# Design review: a minibinder for a Corynebacterium hindlerae CAP domain-containing protein

The starting design is a 69-residue minibinder with three helices and a C-terminal tail. Its target is a CAP domain-containing protein from Corynebacterium hindlerae. All structures and binding outcomes here are computed, and none is measured.

Target sequence: MRLARLFAPILATAIVAGGAAPAHAQVMGSSQLPPLPAIQLPTFQLSPLPAGSSVPGVTAAPITGNALLDPVLAELNARRVAAGLQPFTYDFGLGETAYNHAVYLNNIHTMDHSGLFMEVIARVPNLGMAVPMWIDSPPHHEVLMDGTLSRVGFGLVFDQSEGRWILVAQFT

Starting binder: MRYERLIRELIYYHVAGDSEGFRRALRREYRRSGFRSYDAFRREIYRLFFPALPEYYEATGLPYNDDIY

Computed backbone of the complex, before any changes:
């Protein structure tokens, strides 16, 4: 396990560290590293999307097959539409493979991509954190905002030992 | 090393929060890469990129958020 979250929720500082980030930190001739950037680390005062923020009293069958995941899909698609992209169509087959991968991650307690699909992963105490965190991260943003991807499936597992959800999203 | 410069450039854009720069660098190098698809290229680059982040943050003393992958 990499050095896990470094108290990220406590980092409220707009980190304007001088310069660009140093280049690749592979122990060696580090002269090729980019200068250290002014880094804006996410503070987890992200707008909370509590699970179950939908209108009370309406019980339609979940679009994702899981009522906890429908708000995640809705936020992802709202962000896509706001960026001028088509919403993802939910794909239950991708949901199945994403779920199998989430189970695997929970069993081995590490983060690793399945290697099968374009994929983003989050370990979060609150599902509403995932999409905002991904959008604020350039490699994940690049996937979520790719207009050539059209389908999504989610896999969700709760890690009882850490009190966090493992959410896997796979795309085609 | 074929992708070392690209990975350093991508880390720079990632740390700066510059998604447009990140995307431009990926697409530029894809066009030179010989990969059959952008998705395959992107998956290979990400396979190299994410393990490099902790080493970069460890060397700089900056916080590392490993809650997303």
């Amino acid at each position: 396990m990499r050095l896990a979250r470094l108290f990220a929720p406590i980092l409220a500082t707009a980190i304007v560290a001088g310069g660009a980030a140093p280049a690749h930190a592979q122990v060696m001739g580090s002269s090729q590293l980019p200068p250290l950037p002014a880094i804006q680390l996410p503070t987890f005062q992200l707008s909370p999307l509590p699970a179950g923020s939908s209108v009370p009293g309406v019980t339609a069958a979940p679009i994702t097959g899981n009522a906890l995941l429908d708000p995640v899909l809705a936020e992802l698609n709202a962000r896509r539409v706001a960026a001028g992209l088509q919403p993802f169509t939910y794909d239950f087959g991708l949901g199945e493979t994403a779920y199998n991968h989430a189970v695997y991650l929970n069993n081995i307690h590490t983060m690793d991509h399945s290697g099968l699909f374009m994929e983003v992963i989050a370990r979060v105490p609150n599902l509403g954190m995932a999409v905002p965190m991904w959008i604020d991260s350039p490699p994940h943003h690049e996937v979520l905002m790719d207009g050539t991807l059209s389908r999504v499936g989610f896999g969700l597992v709760f890690d009882q030992s850490e009190g966090r959800w493992i959410l896997v999203a796979q795309f085609t | 090393m074929r992708y070392e410069r690209l990975i350093r450039e991508l880390i720079y854009y990632h740390v700066a929060g510059d998604s447009e720069g990140f995307r431009r660098a990926l697409r530029r190098e894809y066009r030179r890469s010989g990969f059959r698809s952008y998705d395959a290229f992107r998956r290979e680059i990400y396979r190299l990129f994410f393990p490099a982040l902790p080493e970069y943050y460890e060397a700089t003393g900056l916080p590392y958020n490993d809650d997303i992958y």

The binder's helices gather around a target helix carrying Pro138, Pro139 and Glu142. Binder residues His14, Phe22, Tyr46, Phe49 and Phe50 lie against Pro139, while binder Arg42 forms salt bridges with the target's Glu142 and Asp146. The tail, Asp67 to Tyr69, makes backbone hydrogen bonds to a target strand at Ile121 and Arg123.

Each candidate is compared with the parent sequence, meaning the best design up to that point. All substitutions are in the binder.

## 1. p.Phe22His

p.Phe22His: a worse binder, by prediction. In the parent sequence, Phe22 in helix 2 rests on the target's Pro138 and Pro139. With histidine, the binder finds no reliable pose. Proline rings offer a nonpolar surface, which a smaller, more polar ring probably covers poorly. Phe22 stays.

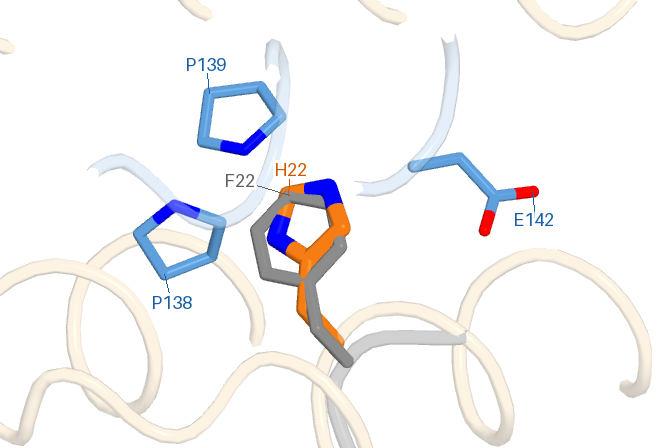
p.Phe22His beside target Pro138, Pro139 and Glu142, with the old side chain gray, the new one orange and target residues blue. These views use one predicted model apiece and draw its polar contacts as dashes; the text goes by what most predictions agree on, which may be fewer bonds.

## 2. p.Ile7His

Note on p.Ile7His: predicted binding goes down. Ile7 in helix 1 has no consistent target contact, yet the candidate cannot be placed with confidence. The contacts do not explain this, though isoleucine may support the binder's own fold. It is retained.

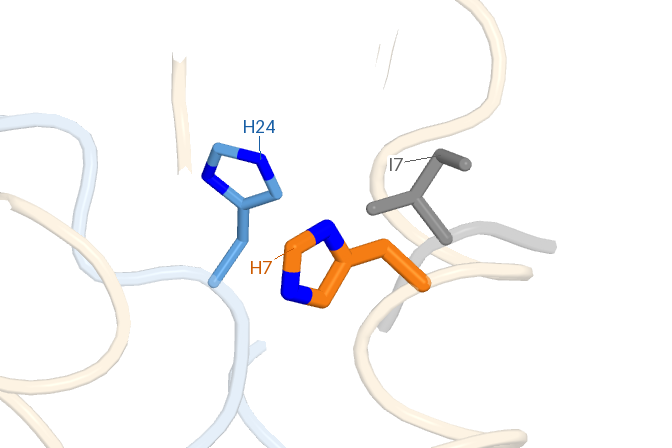
p.Ile7His, overlaid on the parent sequence's pose, near target His24.

## 3. p.Phe22Tyr

The p.Phe22Tyr variant of the binder loses predicted affinity. Tyrosine adds only a hydroxyl to the ring that covers target Pro138 and Pro139, but no dependable pose results. The hydroxyl may end up buried without a hydrogen-bonding partner. The parent sequence stands.

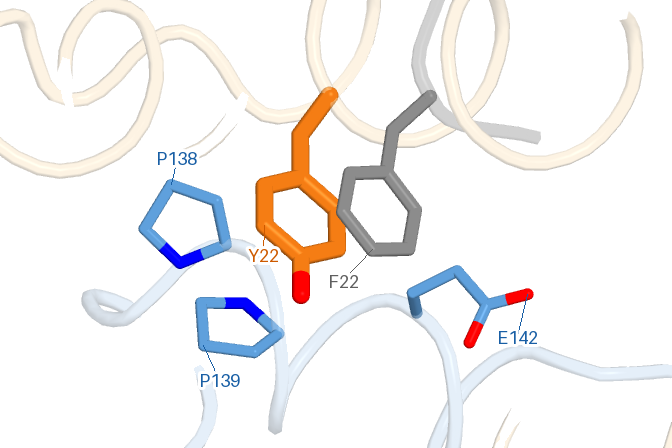
p.Phe22Tyr with target Pro138, Pro139 and Glu142.

## 4. p.Tyr69Ile

Once p.Tyr69Ile is in place, the binder is predicted to hold the target more tightly. The terminal tyrosine touches target Met111 and His113, and its backbone hydrogen-bonds to Ile121 and His140. Isoleucine keeps all of this and adds packing against Asp112 and Ile121 as the pose shifts. A compact, branched side chain appears to fit better beside the strand. This candidate becomes the parent sequence.

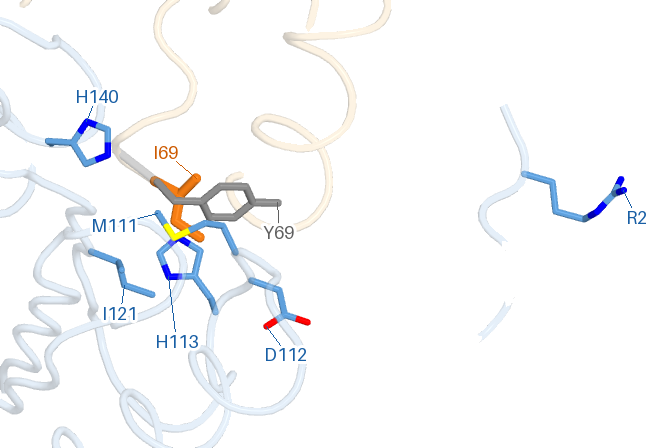
p.Tyr69Ile among target Arg2, Met111, Asp112, His113, Ile121 and His140.

## 5. p.Arg8Glu

p.Arg8Glu: a better binder in the model. Arg8 in helix 1 makes no lasting target contact, whereas glutamate touches target Leu6 in a shifted pose. The charge reversal may suit the target's arginine-bearing N-terminus, but no salt bridge appears to confirm this. Glu8 is carried forward.

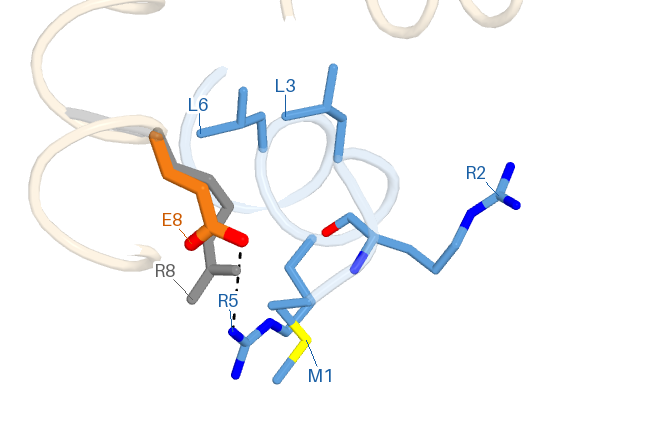
p.Arg8Glu near target Met1, Arg2, Leu3, Arg5 and Leu6, with the old binder overlaid on the new pose.

## 6. p.Phe22Trp

Note on p.Phe22Trp: computed binding stays about where it was. The larger ring still covers target Pro138 and Pro139 and also reaches Glu142. Elsewhere, binder Tyr46 loses its hydrogen bond to Glu142 and binder Phe49 leaves Pro139, while binder Asp39 moves away from the like-charged target Asp146. Gains and losses plausibly cancel, and Phe22 remains.

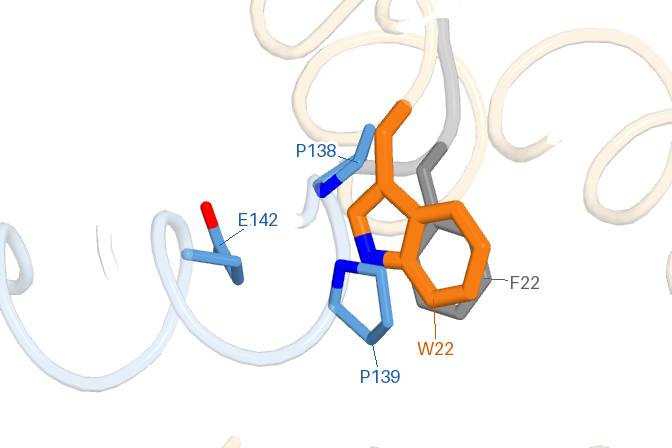
p.Phe22Trp against target Pro138, Pro139 and Glu142.

## 7. p.Phe22Met

The p.Phe22Met variant is expected to lose affinity. Methionine still touches both target prolines, but the pose moves. Binder Arg23 gains a hydrogen bond to the backbone of target Met145, and binder Tyr46 loses contact with target Val143. A flexible chain probably seats the prolines less well than a flat ring does. The substitution is dropped.

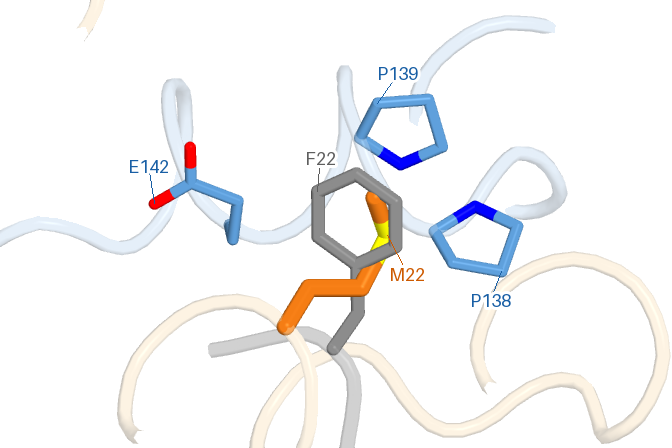
p.Phe22Met beside target Pro138, Pro139 and Glu142.

## 8. p.Tyr46Val

With p.Tyr46Val, the binder is predicted to hold the target far more loosely. Tyr46 in helix 3 lies against target Pro139 and Val143 and hydrogen-bonds to Glu142 and the Pro139 backbone. Valine has neither the reach nor the hydroxyl, which likely explains why no credible pose remains. Tyr46 is kept.

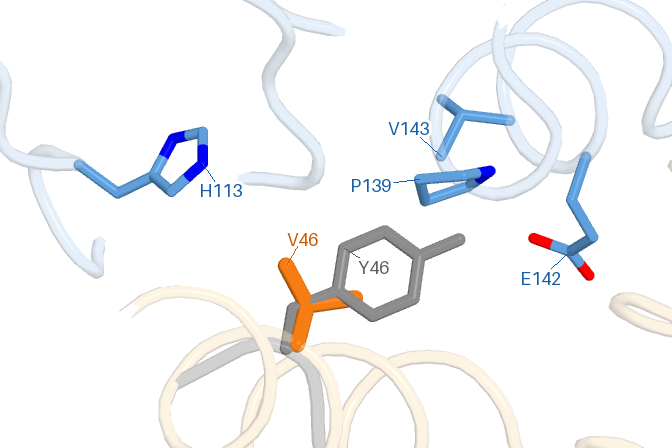
p.Tyr46Val, overlaid on the parent sequence's pose, with target His113, Pro139, Glu142 and Val143.

## 9. p.Tyr13Lys + p.Phe50Asn + p.Ile68Phe

p.Tyr13Lys + p.Phe50Asn + p.Ile68Phe: a much worse binder, as computed. In the parent sequence, Tyr13 only grazes target Pro138, Phe50 covers Pro139 and His140, and Ile68 nestles among Ala122, Met133, Trp134 and His140. The candidate has no trustworthy pose. Asparagine removes nonpolar surface and phenylalanine may crowd the pocket, but no single substitution can be blamed. None is kept.

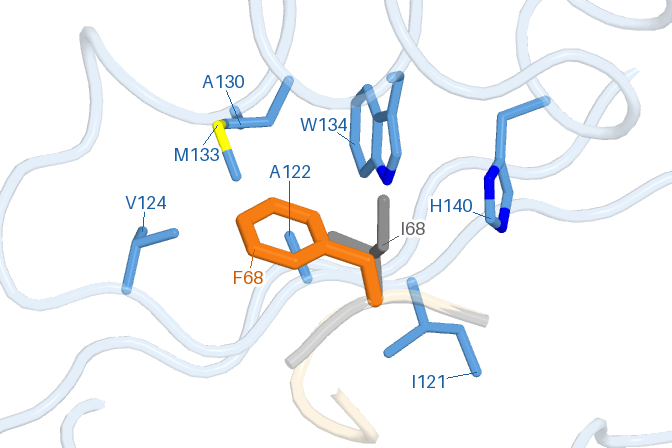
p.Ile68Phe among target Ile121, Ala122, Val124, Ala130, Met133, Trp134 and His140.

## 10. p.Asp39Ser + p.Ala40Glu + p.Ile69Tyr

Note on p.Asp39Ser + p.Ala40Glu + p.Ile69Tyr: predicted binding falls steeply. In helix 3, Asp39 touches target Met118 and sits near the like-charged Asp146, while Ala40 has no regular contact. No reliable pose survives. Restoring Tyr69 undoes candidate 4, but the starting design docks with that tyrosine, so the helix substitutions may contribute too. The parent sequence is unchanged.

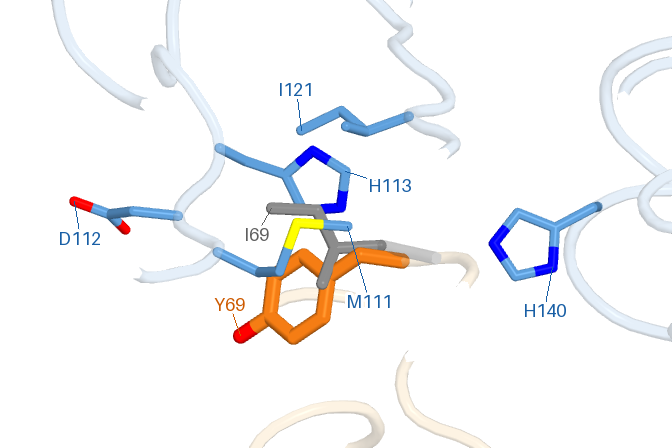
p.Ile69Tyr with target Met111, Asp112, His113, Ile121 and His140.

## 11. p.Glu55Asp

The p.Glu55Asp variant roughly keeps its predicted affinity. Neither acid at this helix 3 position contacts the target consistently, so shortening the side chain while keeping its charge seems to matter little. Glu55 stays.

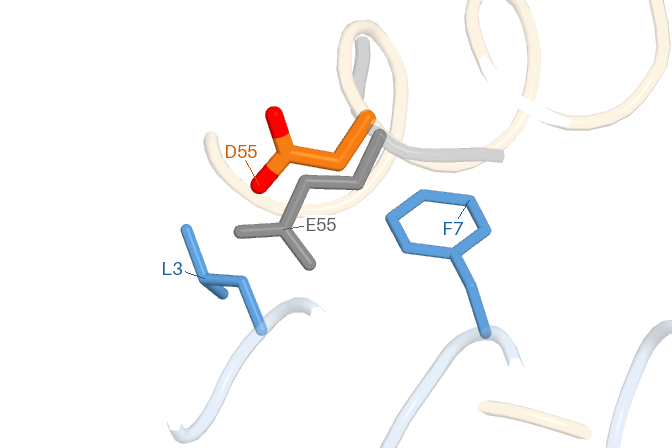
p.Glu55Asp near target Leu3 and Phe7, with the old binder overlaid on the new pose.

## 12. p.Gly17Lys + p.Arg23Ser

Once p.Gly17Lys + p.Arg23Ser is introduced, the modelled binder grips the target more tightly. Gly17, in the loop after helix 1, merely brushes target Pro138, whereas lysine forms a salt bridge with Asp136. In helix 2, Ser23 keeps arginine's contact with target Glu142 and adds a hydrogen bond to it.

Binder Arg27 also gains a salt bridge with Glu142, binder Phe22 reaches the same residue, and binder Arg42 meets target Val143. Better pairing with the target's acids is a likely reason, though this candidate cannot divide the credit. Both substitutions are carried forward.

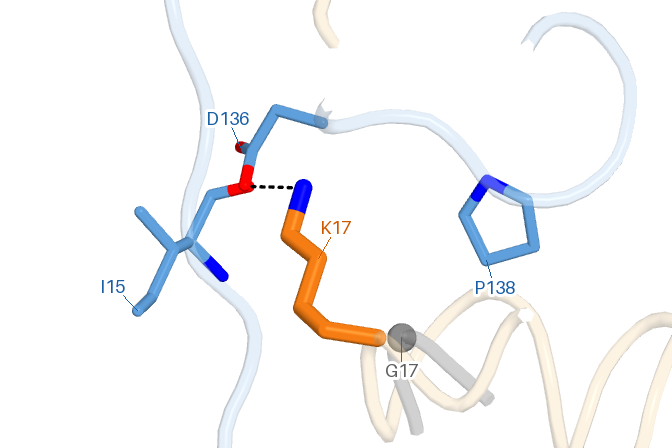
p.Gly17Lys with target Ile15, Asp136 and Pro138.

## 13. p.Glu4Asp + p.Arg27Gln

p.Glu4Asp + p.Arg27Gln: a weaker binder, by prediction. Glu4 in helix 1 touches target Arg2, a contact the shorter aspartate does not hold. Arg27 in helix 2 forms salt bridges with target Glu142 and Asp146, while neutral glutamine hardly reaches Glu142. The pose shifts, and binder Arg42 leaves target Val143. The lost charge pairing is a plausible cause, but it is not isolated. Neither substitution is kept.

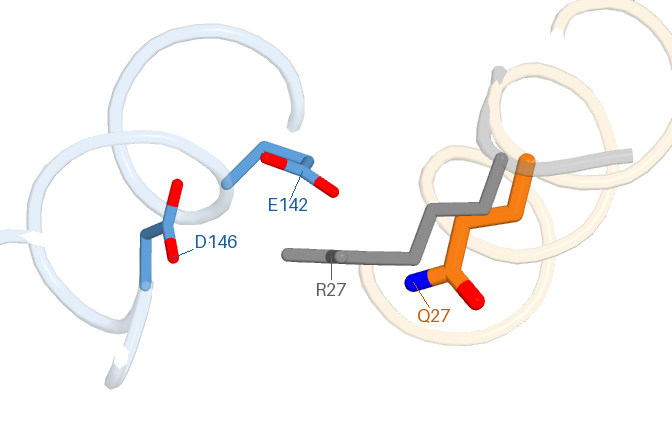
p.Arg27Gln beside target Glu142 and Asp146.

## 14. p.Glu55Ala

Note on p.Glu55Ala: modelled binding goes up. Neither residue has a persistent target contact, and binder Phe22 loses its touch on target Glu142, so the contacts do not account for the gain. Since aspartate makes little difference here, removing the charge or favoring the helix may be what helps. Ala55 enters the parent sequence.

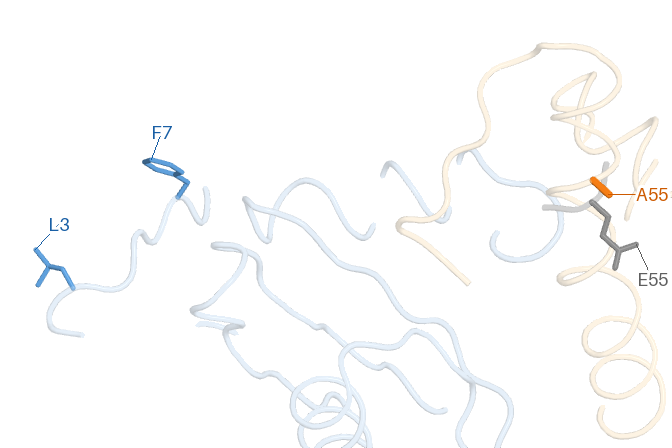
p.Glu55Ala near target Leu3 and Phe7.

## 15. p.Phe22Trp

The p.Phe22Trp variant of the current parent sequence loses a great deal of predicted affinity. Tryptophan again extends from the target's prolines to Glu142, and binder Tyr38, Arg42 and Tyr46 gain contacts with that glutamate. However, binder Ser23 loses its hydrogen bond to Glu142, and binder Arg27 loses its salt bridges with Glu142 and Asp146.

The bulky ring may disturb polar contacts formed since candidate 6, when the same substitution was about neutral. Phe22 remains.

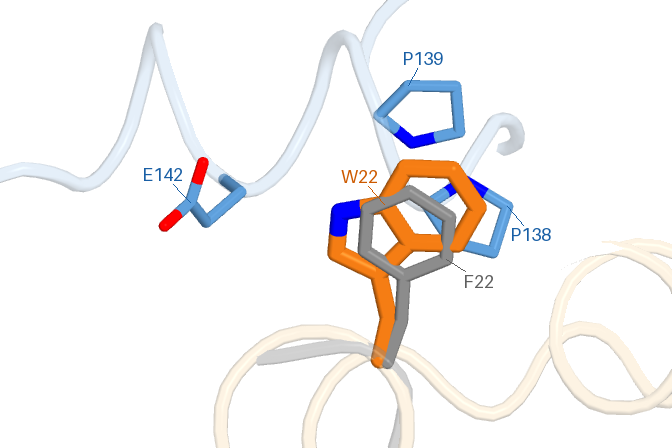
p.Phe22Trp with target Pro138, Pro139 and Glu142, the old binder overlaid on the new pose.

## 16. p.Ala16Arg

With p.Ala16Arg, the binder is expected to bind much as before. Neither side chain at this helix 1 position engages the target. Binder Arg27 loses its salt bridge with target Asp146 at no evident cost, suggesting that this particular pairing is dispensable. Ala16 is retained.

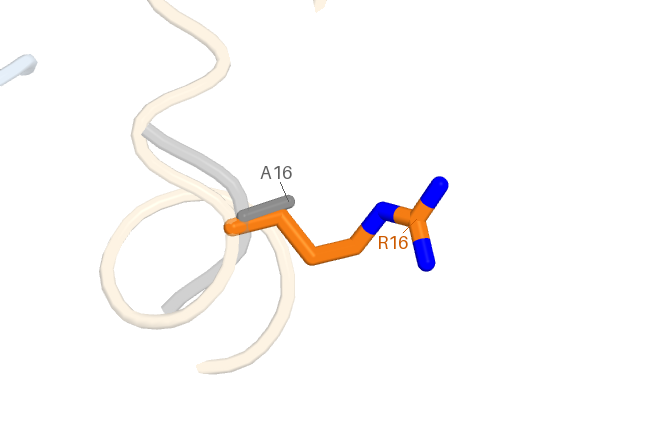
p.Ala16Arg, with no target residue close enough to draw.

## 17. p.Lys17Gly

p.Lys17Gly: a worse binder in the model. Lys17 rests against target Asp136 and forms a salt bridge with it, while glycine makes only a glancing contact with Pro138. This reversal isolates one half of candidate 12 and supports a contribution from the lysine, probably through charge pairing. Lys17 stays.

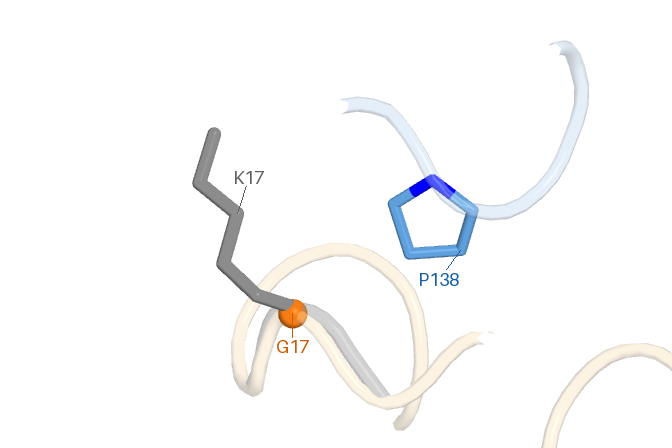
p.Lys17Gly near target Pro138, with the old binder overlaid on the new pose.

## 18. p.Phe22Trp + p.Arg28Glu + p.Leu53Ala

Note on p.Phe22Trp + p.Arg28Glu + p.Leu53Ala: predicted binding goes up. Tryptophan adds target Glu142 to the proline contacts. Positions 28 in helix 2 and 53 in helix 3 have no stable target contact before or after. Binder Tyr38, Arg42 and Tyr46 gain contacts with Glu142, while binder Arg27 parts from target Asp146 and binder Phe49 from Pro139.

Tryptophan alone fares far worse in this same parent sequence, so one or both companion substitutions appear to change how it is accommodated. The contacts do not show how. All three are carried forward.

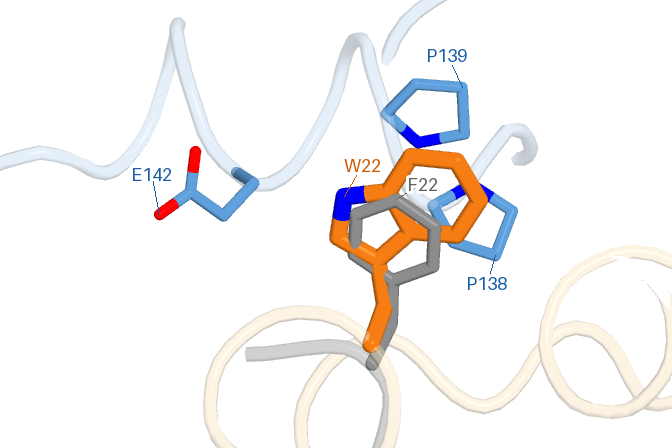
p.Phe22Trp against target Pro138, Pro139 and Glu142.

## The resulting design

Candidate 18 is the best design overall, with a confidently modelled interface and far better predicted binding than the starting design. It carries p.Arg8Glu + p.Gly17Lys + p.Phe22Trp + p.Arg23Ser + p.Arg28Glu + p.Leu53Ala + p.Glu55Ala + p.Tyr69Ile.

Final binder: MRYERLIEELIYYHVAKDSEGWSRALREEYRRSGFRSYDAFRREIYRLFFPAAPAYYEATGLPYNDDII

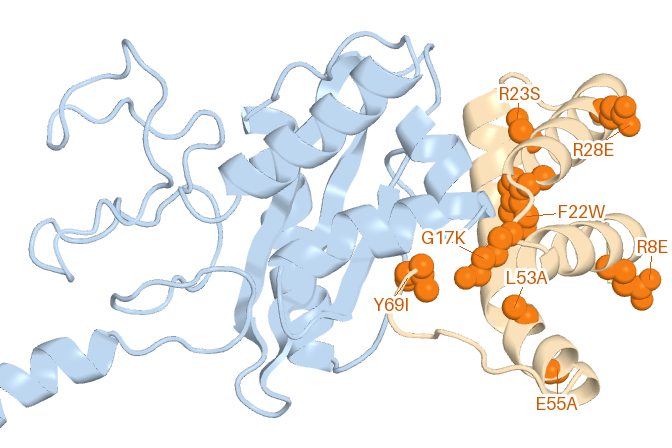
The whole final complex, with the target pale blue, the binder pale orange and side chains that differ from the start as orange spheres.

## What this target wants from a binder

The predictions favor aromatic cover over target Pro138 and Pro139, supplied by binder positions 22, 46 and 50, with His14 and Ser19 alongside. Position 22 suits a large, mostly nonpolar ring: phenylalanine is dependable, while tryptophan depends on the surrounding sequence. Tyrosine at 46 combines packing with hydrogen bonding.

Around this patch, the predictions favor positive charges and hydrogen-bond donors facing the target's acids. Binder Lys17 pairs with Asp136, Arg42 with Glu142 and Asp146, and Tyr38 and Tyr46 with Glu142. Lys17 has support from a single substitution, whereas the roles of Arg42 and Tyr38 are inferred from contacts alone.

In the tail, the favored arrangement keeps the backbone bonds to target Ile121 and Arg123, with binder Asp67 facing target Arg164 and branched hydrophobic side chains at 68 and 69. Of those side chains, only Ile69 is tested on its own.

The predictions argue against histidine, tyrosine or methionine at binder position 22, valine at 46, glycine at 17 and histidine at 7. Positions with no steady target contact, such as 7 and 55, can still change predicted binding, so each substitution is best judged in the full sequence that will carry it.